The target is indole-3-glycerol phosphate synthase from Rhodopirellula baltica: MTILDDILVKTRQVIARDQASVPAAELVAAAKDLPVCRDFHGSLAATDQVRLIAEVKRASPSAGLIREDFDPPTIAKSYEDGGAACISVLTDEPFFQGSLDYLRQVRSAVDLPILRKDFIVDPYQLLQARVAGADAVLLIAECLSPQQLIEMDEQASELGLQTLIELYEPENLAPVLATKTRLVGINNRDLRTFETDLQHCVRLAADIPSDRLVVGESGIRTAADVAMLKAGGIKAILVGESLMRQPDITIATKALLAS

The starting design was an 82-residue minibinder: YSAAERRRAYREIRRQLYVLVWLMGEAFDSGGDNEEHFEMLEGYVDSFRRMFDGAPPMAPADRADLQQILDVTAREVAEHRQ

A model of the two together, with the target as the first chain:
Amino acid sequence: MTILDDILVKTRQVIARDQASVPAAELVAAAKDLPVCRDFHGSLAATDQVRLIAEVKRASPSAGLIREDFDPPTIAKSYEDGGAACISVLTDEPFFQGSLDYLRQVRSAVDLPILRKDFIVDPYQLLQARVAGADAVLLIAECLSPQQLIEMDEQASELGLQTLIELYEPENLAPVLATKTRLVGINNRDLRTFETDLQHCVRLAADIPSDRLVVGESGIRTAADVAMLKAGGIKAILVGESLMRQPDITIATKALLAS
Amino acid sequence: YSAAERRRAYREIRRQLYVLVWLMGEAFDSGGDNEEHFEMLEGYVDSFRRMFDGAPPMAPADRADLQQILDVTAREVAEHRQ
């Protein structure tokens, strides 16, 4: 069984459990009266400064000294007060101990647009995201066929959701650009060294049309990193780990964005 | 196996390794990890070793590339567990 097959099996088990509890028809009905999604792309494009998607992610038990006070609404409020433009919430249960309930809590705590970060592989998950109060969902090009990317992007749009479509390999850019997504995420973690290379997203961004906003992901730790990415044409970043480790998340967020 | 089929097999295995690296990056960037999560990641590394050993023949450079990625992933899991 391939590693992607195992991810799909575990993700489909969660979907089956959730669908048995809340049938898709109930989510369709609940979605009809929801307010318009918050403008995820617009929040990132609002200024000529680099804008931040700040990530809420549960720390492991070995980080108990860091995570004794894990509280999604408090973290999200600290990010908002620090000047984040958007929030990303990990909701994957099998691999990251995330929860859709964390997303609901964040939605109640802040006015920022919210990304559901999960392995999104089924339209049921789009319905869940919409009803839980997400404004965008993550799609990963390396996890989906080109046709699945197009179909999932269209289905998200039909629900009023935006998509952030993430890739690493330059070969996957054409499938991503075949979608209508306005947000292209580029993961900077080098699979041959495991280290992050911020020039990777700068190099790949040169091949991305100006009607798409590029989001640099992984390895962004300092205001100098942000300044370097800005000089390379990157207008948005996704950051979680370096901020969540800090004693004062609001101060750390302001310091990251001070470039 | 044709040259095109060998190249597709190489790219598919590389794609699978990217997904493992993605999981590892998200896990390790969150700080430490629990023992069950390390057992899961080690299990994926072992599963990839079996898949790599059973893969179709491929160009020596492609095989060396996948071997490098495998070695790095195995090393990172072991180092972070300590």

All structures and outcomes here were computed, so each shift in binding is a prediction rather than a measurement.

The site on the target combined strand residues, among them Lys117, Ile140, Glu166 and Asn187, with loops carrying Phe95, Phe96 and the stretch from Arg189 to Phe194. Helical residues such as Ile3, Leu4 and Glu142 also took part. The binder laid its first helix across this mixture of charged and hydrophobic groups. Its second helix met the target's N-terminal region and Phe95, and its third ran along the loop bearing Arg192 and Phe194. Each mutant was compared with the best design up to that point, called the template.

The first mutant carried W22R, in binder helix 1. Trp22 had rested against the target's Phe96, Lys117, Phe119 and Ile140 and formed a hydrogen bond to Glu166. Due to W22R, the predicted interaction was reinforced. Arg22 lay against Ile140 and Glu166 and formed a salt bridge with the latter, while binder Val21 lost its contact with target Arg189. Pairing the glutamate with a full positive charge probably outweighed both the lost aromatic packing and the nearness of the like-charged Lys117. This mutant became the template.

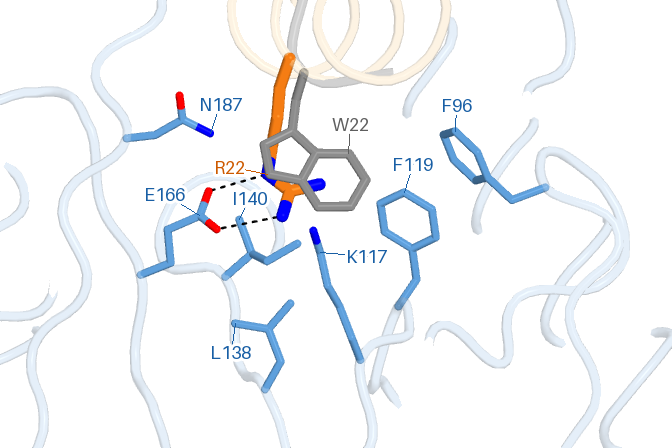
W22R, with the old side chain in gray, the new one in orange, and target residues including Phe96, Lys117, Ile140 and Glu166 in blue. The close-ups each come from a single predicted structure, whose polar contacts are dashed; the text goes by what most predictions agree on, which may be fewer bonds.

The change L17G removed a helix 1 side chain that had only grazed the target's Leu191. Predicted affinity for the target improved. Gly17 made no lasting contact itself, but its neighbors shifted. Binder Gln16 gained a hydrogen bond to the backbone of target Leu4, binder Val19 moved from target Glu142 and Cys143 to Leu4, and binder Val21 regained Arg189. The salt bridge from binder Arg14 to target Glu171 was lost. Glycine usually destabilizes a helix, but removing the leucine may have let this one settle differently on the target. L17G was carried forward alongside W22R.

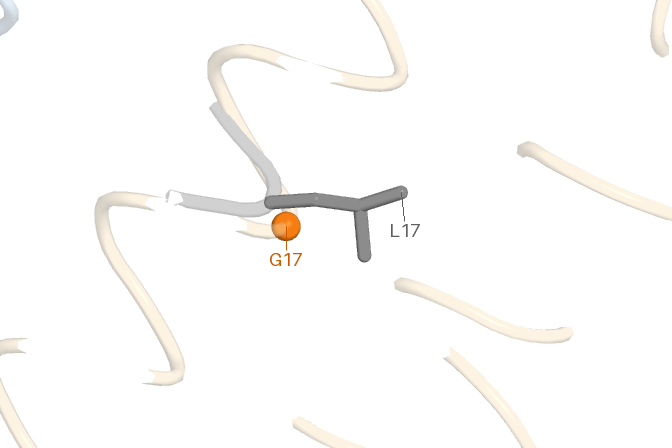
L17G on the binder, with no target residue near enough to be drawn.

D33A removed a negative charge from a binder loop, where Asp33 had no persistent contact with the target. Checked in silico, it looked like a wash. Ala33 was equally detached. Elsewhere, binder His37 came to rest on target Phe95, and binder Val19 left Leu4. A charge without a partner presumably had little to offer, and the template kept Asp33.

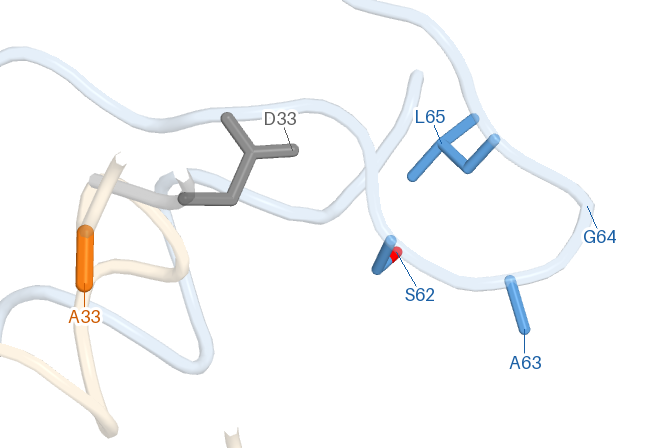
D33A, shown with target Ser62, Ala63, Gly64 and Leu65.

A27L enlarged a helix 1 alanine that sat against the target's Phe96. The mutant was predicted to bind about equally well. Leu27 still met Phe96, and binder His37 gained a hydrogen bond to the backbone of target Phe95. However, binder Leu23 and Glu26 lost their packing against target Ile7 and Leu90, respectively. The extra bulk seemed to trade some contacts for others, and the change was not kept.

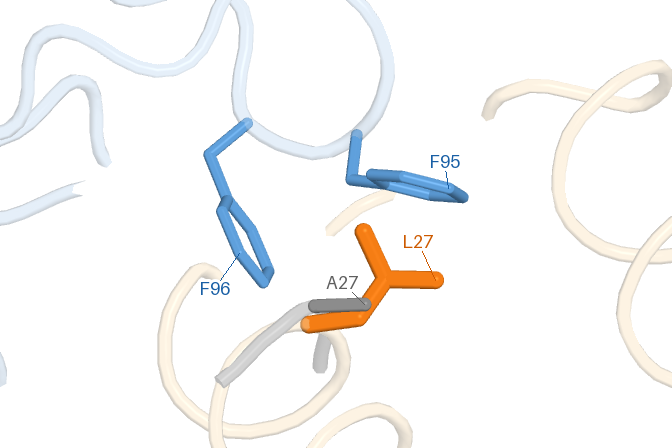
A27L beside target Phe95 and Phe96.

In helix 3, H80T replaced a histidine that lightly brushed the target's Phe194. The modelled interaction was undisturbed by the change. Thr80 had no stable contact, although binder His37 picked up the backbone of target Phe95 and packed against Gln97. The histidine's faint contact was probably worth little. The template stayed as it was.

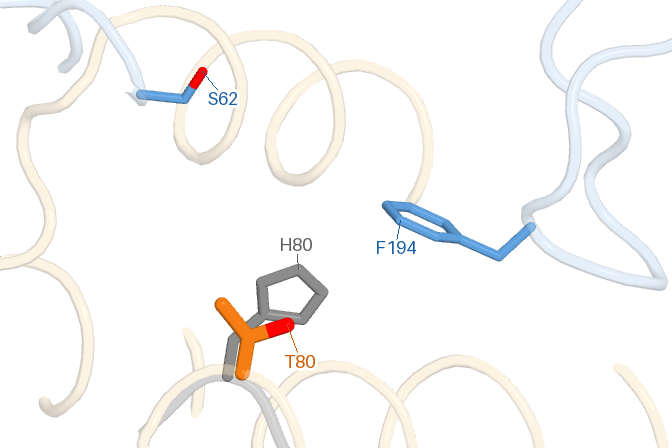
H80T, with target Ser62 and Phe194.

D65E lengthened an acidic side chain in helix 3 that, in the template, made only marginal contact with the target's Arg192. Computed affinity for the target was maintained. Glu65 lay along Arg192 and formed a salt bridge with it, while binder Val72 lost its contact with target Phe194. Ion pairs open to water often add little, because both partners are already well solvated, and the lost packing may have offset any gain. Asp65 was retained.

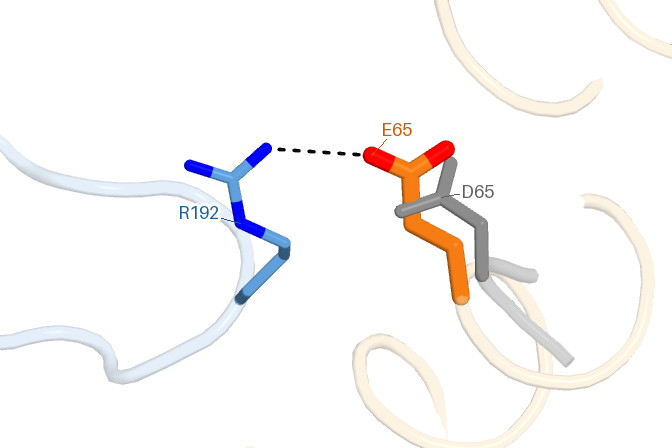
D65E next to target Arg192.

Y18F took the hydroxyl off a helix 1 tyrosine that nestled among the target's Glu142, Tyr168 and Leu191 and hydrogen-bonded to Asn187. In silico, this looked like neither an upgrade nor a downgrade. Phe18 kept the same packing partners and still touched Asn187, though without the hydrogen bond. This suggested that the hydroxyl was dispensable as long as the ring stayed in place. The template kept Tyr18.

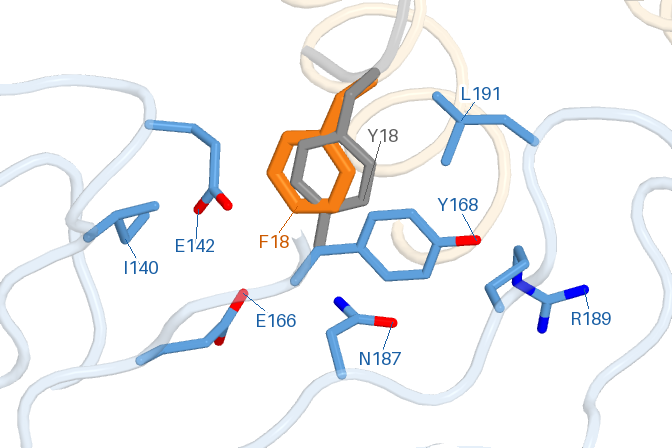
Y18F among target residues including Glu142, Tyr168, Asn187 and Leu191.

Q68R altered a helix 3 glutamine that leaned on the target's Arg192 and hydrogen-bonded to its backbone. The Q68R mutant was expected to bind about as well as the template. Arg68 preserved both interactions, as might be expected of another long hydrogen-bond donor. Elsewhere, binder Arg14 paired with target Glu171, and binder Tyr18 and His37 hydrogen-bonded to target Glu166 and the Phe95 backbone, respectively. These additions brought no evident benefit, and the change was set aside.

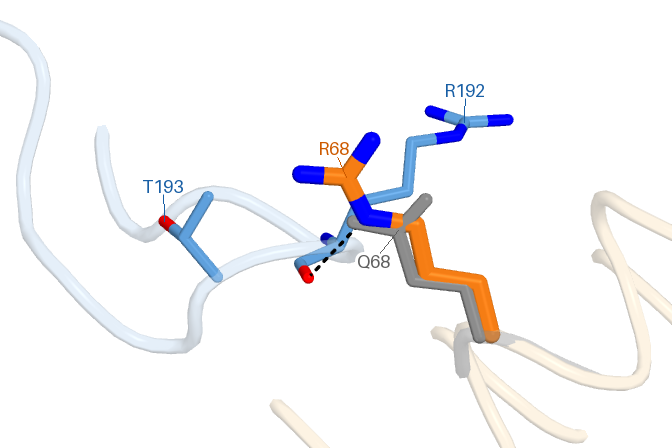
Q68R alongside target Arg192 and Thr193.

G25Q added a side chain in helix 1, where Gly25 had scarcely reached the target's Arg189 and Phe194. The change left the predicted interaction undisturbed. Gln25 hydrogen-bonded to target Asn187 and Ser218 and pressed against Arg189. In turn, Arg189 lost its packing with binder Val21 and its salt bridge with binder Asp29. The new contacts apparently came at the expense of existing ones, and Gly25 stayed.

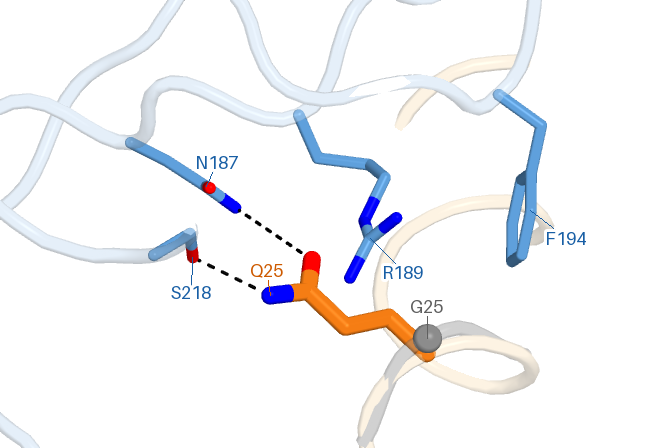
G25Q, with target Asn187, Arg189, Phe194 and Ser218.

H80R put a positive charge in place of the helix 3 histidine that skimmed the target's Phe194. Modelled affinity was maintained. Arg80 made the same glancing contact, and nothing else shifted. With histidine, threonine and arginine all faring alike, this position probably lay too near the edge of the interface to matter. The template was unchanged.

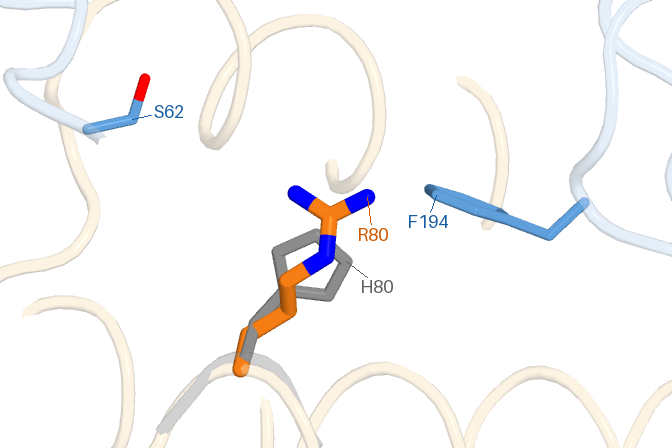
H80R, shown with target Ser62 and Phe194.

R22V placed a short, branched hydrophobic residue in helix 1. The template's Arg22 had lain against the target's Ile140, close to Lys117, and formed a salt bridge with Glu166. Checked in silico, the mutant looked like a downgrade. Val22 only just reached target Asn187. Binder Tyr18 switched its hydrogen bond from Asn187 to Glu166, and binder Val19 and Phe48 lost touch with target Leu4 and Ile3, respectively. Valine probably lacked both the length to fill this space and the charge to complement Glu166, a reading that also fit arginine's advantage over the large but neutral tryptophan. Arg22 was kept.

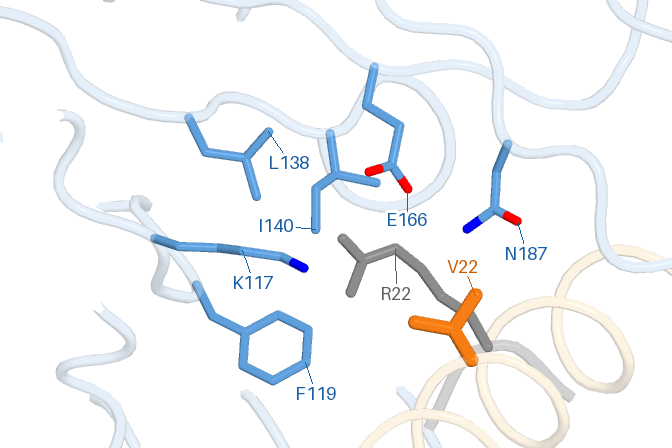
R22V among target residues including Lys117, Ile140, Glu166 and Asn187.

G31A added a methyl group to a binder loop glycine that had slight contact with the target's Ser60. The mutant was predicted to bind about equally well. Ala31 brushed target Arg58, Ser60 and Gln97 without settling against any of them. There seemed to be room for the methyl but little for it to grip, and the change was not adopted.

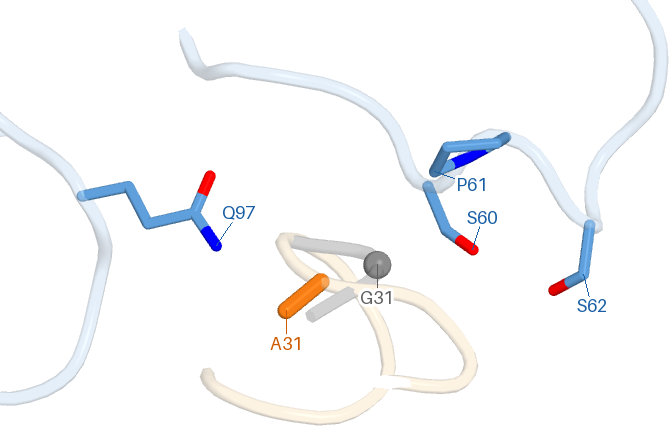
G31A near target Ser60, Pro61, Ser62 and Gln97.

E76Q neutralized a helix 3 glutamate that rested on the target's Phe194. With E76Q, the computed interaction was undisturbed. Gln76 rested on the same ring. The contact probably relied on the methylene groups that the two side chains share, rather than on charge. The template kept Glu76.

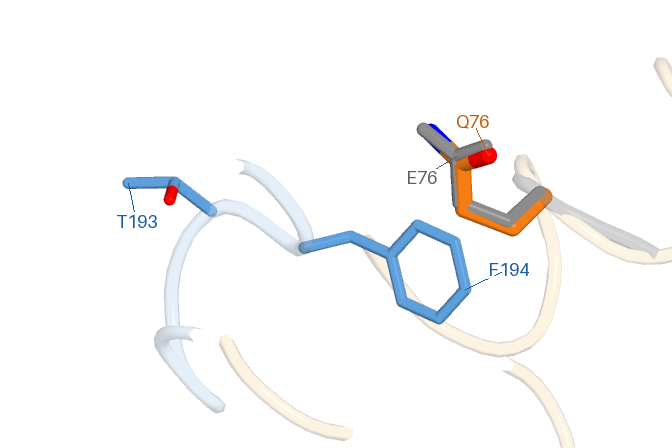
E76Q beside target Thr193 and Phe194.

E76R reversed the charge of that same glutamate lying against target Phe194. Predicted affinity for the target was maintained. Arg76 kept the ring contact and added a salt bridge to target Glu195, while binder Val72 slipped off Phe194. Negative, neutral and positive residues had now all performed alike, which suggested that charge mattered little here. This change was not carried forward.

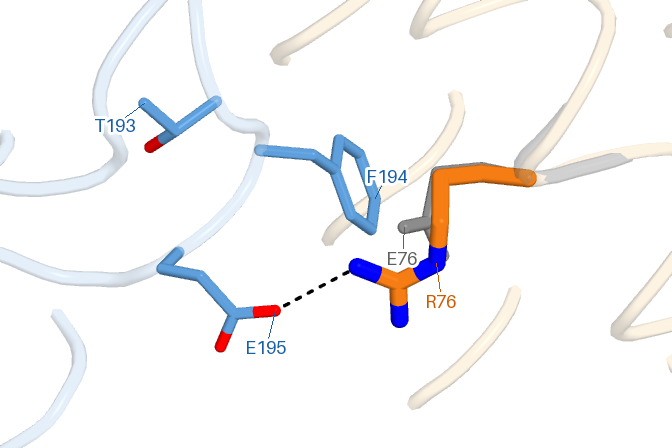
E76R, with target Thr193, Phe194 and Glu195.

G25E introduced an acid at the helix 1 glycine that lay just within reach of the target's Arg189 and Phe194. In silico, it looked like a wash. Glu25 packed against Arg189, formed a salt bridge with it and hydrogen-bonded to target Ser218. Binder Tyr18 and His37 also gained contacts with target Glu166 and Gln97, respectively. As with glutamine at this position, though, binder Asp29 lost its salt bridge to Arg189, so the arginine may simply have swapped one acidic partner for another. Gly25 remained.

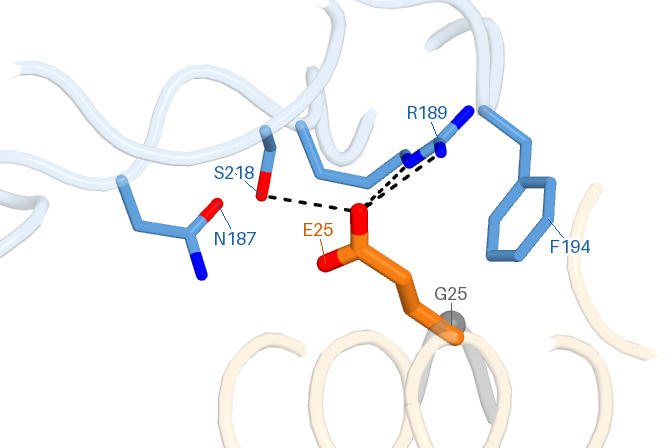
G25E, shown with target Asn187, Arg189, Phe194 and Ser218.

D65A removed the helix 3 carboxylate that hovered at the edge of the target's Arg192. The mutant was expected to bind about as well as the template. Ala65 had a similarly faint contact with Arg192. Since neither lengthening nor removing the acid made a clear difference, this pairing probably contributed little. The change was not kept.

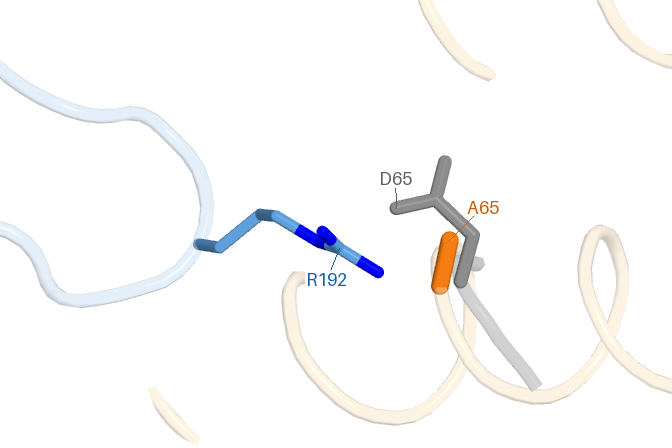
D65A next to target Arg192.

The best design overall carried W22R and L17G: YSAAERRRAYREIRRQGYVLVRLMGEAFDSGGDNEEHFEMLEGYVDSFRRMFDGAPPMAPADRADLQQILDVTAREVAEHRQ

It was predicted to bind far better than the starting design, and its interface was modelled with confidence.

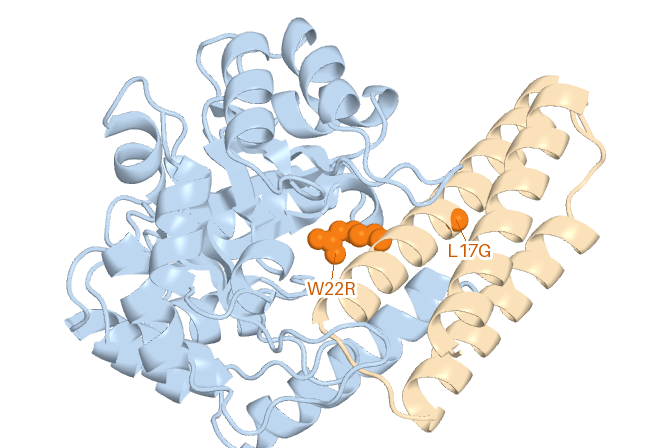
The whole final complex, with the target in pale blue, the binder in pale orange, and the changes W22R and L17G marked by orange spheres.

Against this target, the predictions favored a binder whose first helix carried most of the interface. The clearest preference was at binder position 22, for a long, positively charged side chain able to lie against target Ile140 and pair with Glu166. At position 17, glycine was favored over leucine, perhaps because it left room for the neighboring residues to settle. Position 18 accepted either tyrosine or phenylalanine against target Glu142, Tyr168 and Leu191.

Other parts of the modelled interface were never varied, so their importance rested on the structure alone. Hydrophobic binder residues covered the target's nonpolar patches: Leu23 and Met40 on Phe95, Val21, Met24, Phe28 and Val72 on Phe194, and Leu20, Tyr44, Phe48 and Met51 on Ile3. Among the binder's acids, Glu26 paired with target Lys57 and Lys117, and Asp29 with target Arg189.

The predictions argued against replacing the binder's Arg22 with valine or tryptophan, and against restoring leucine at 17. They offered no clear reward for new salt bridges from positions 25, 65 or 76, or for more bulk at 27, each of which came with the loss of another contact. The changes tried at 31, 33, 68 and 80 were likewise tolerated without predicted benefit.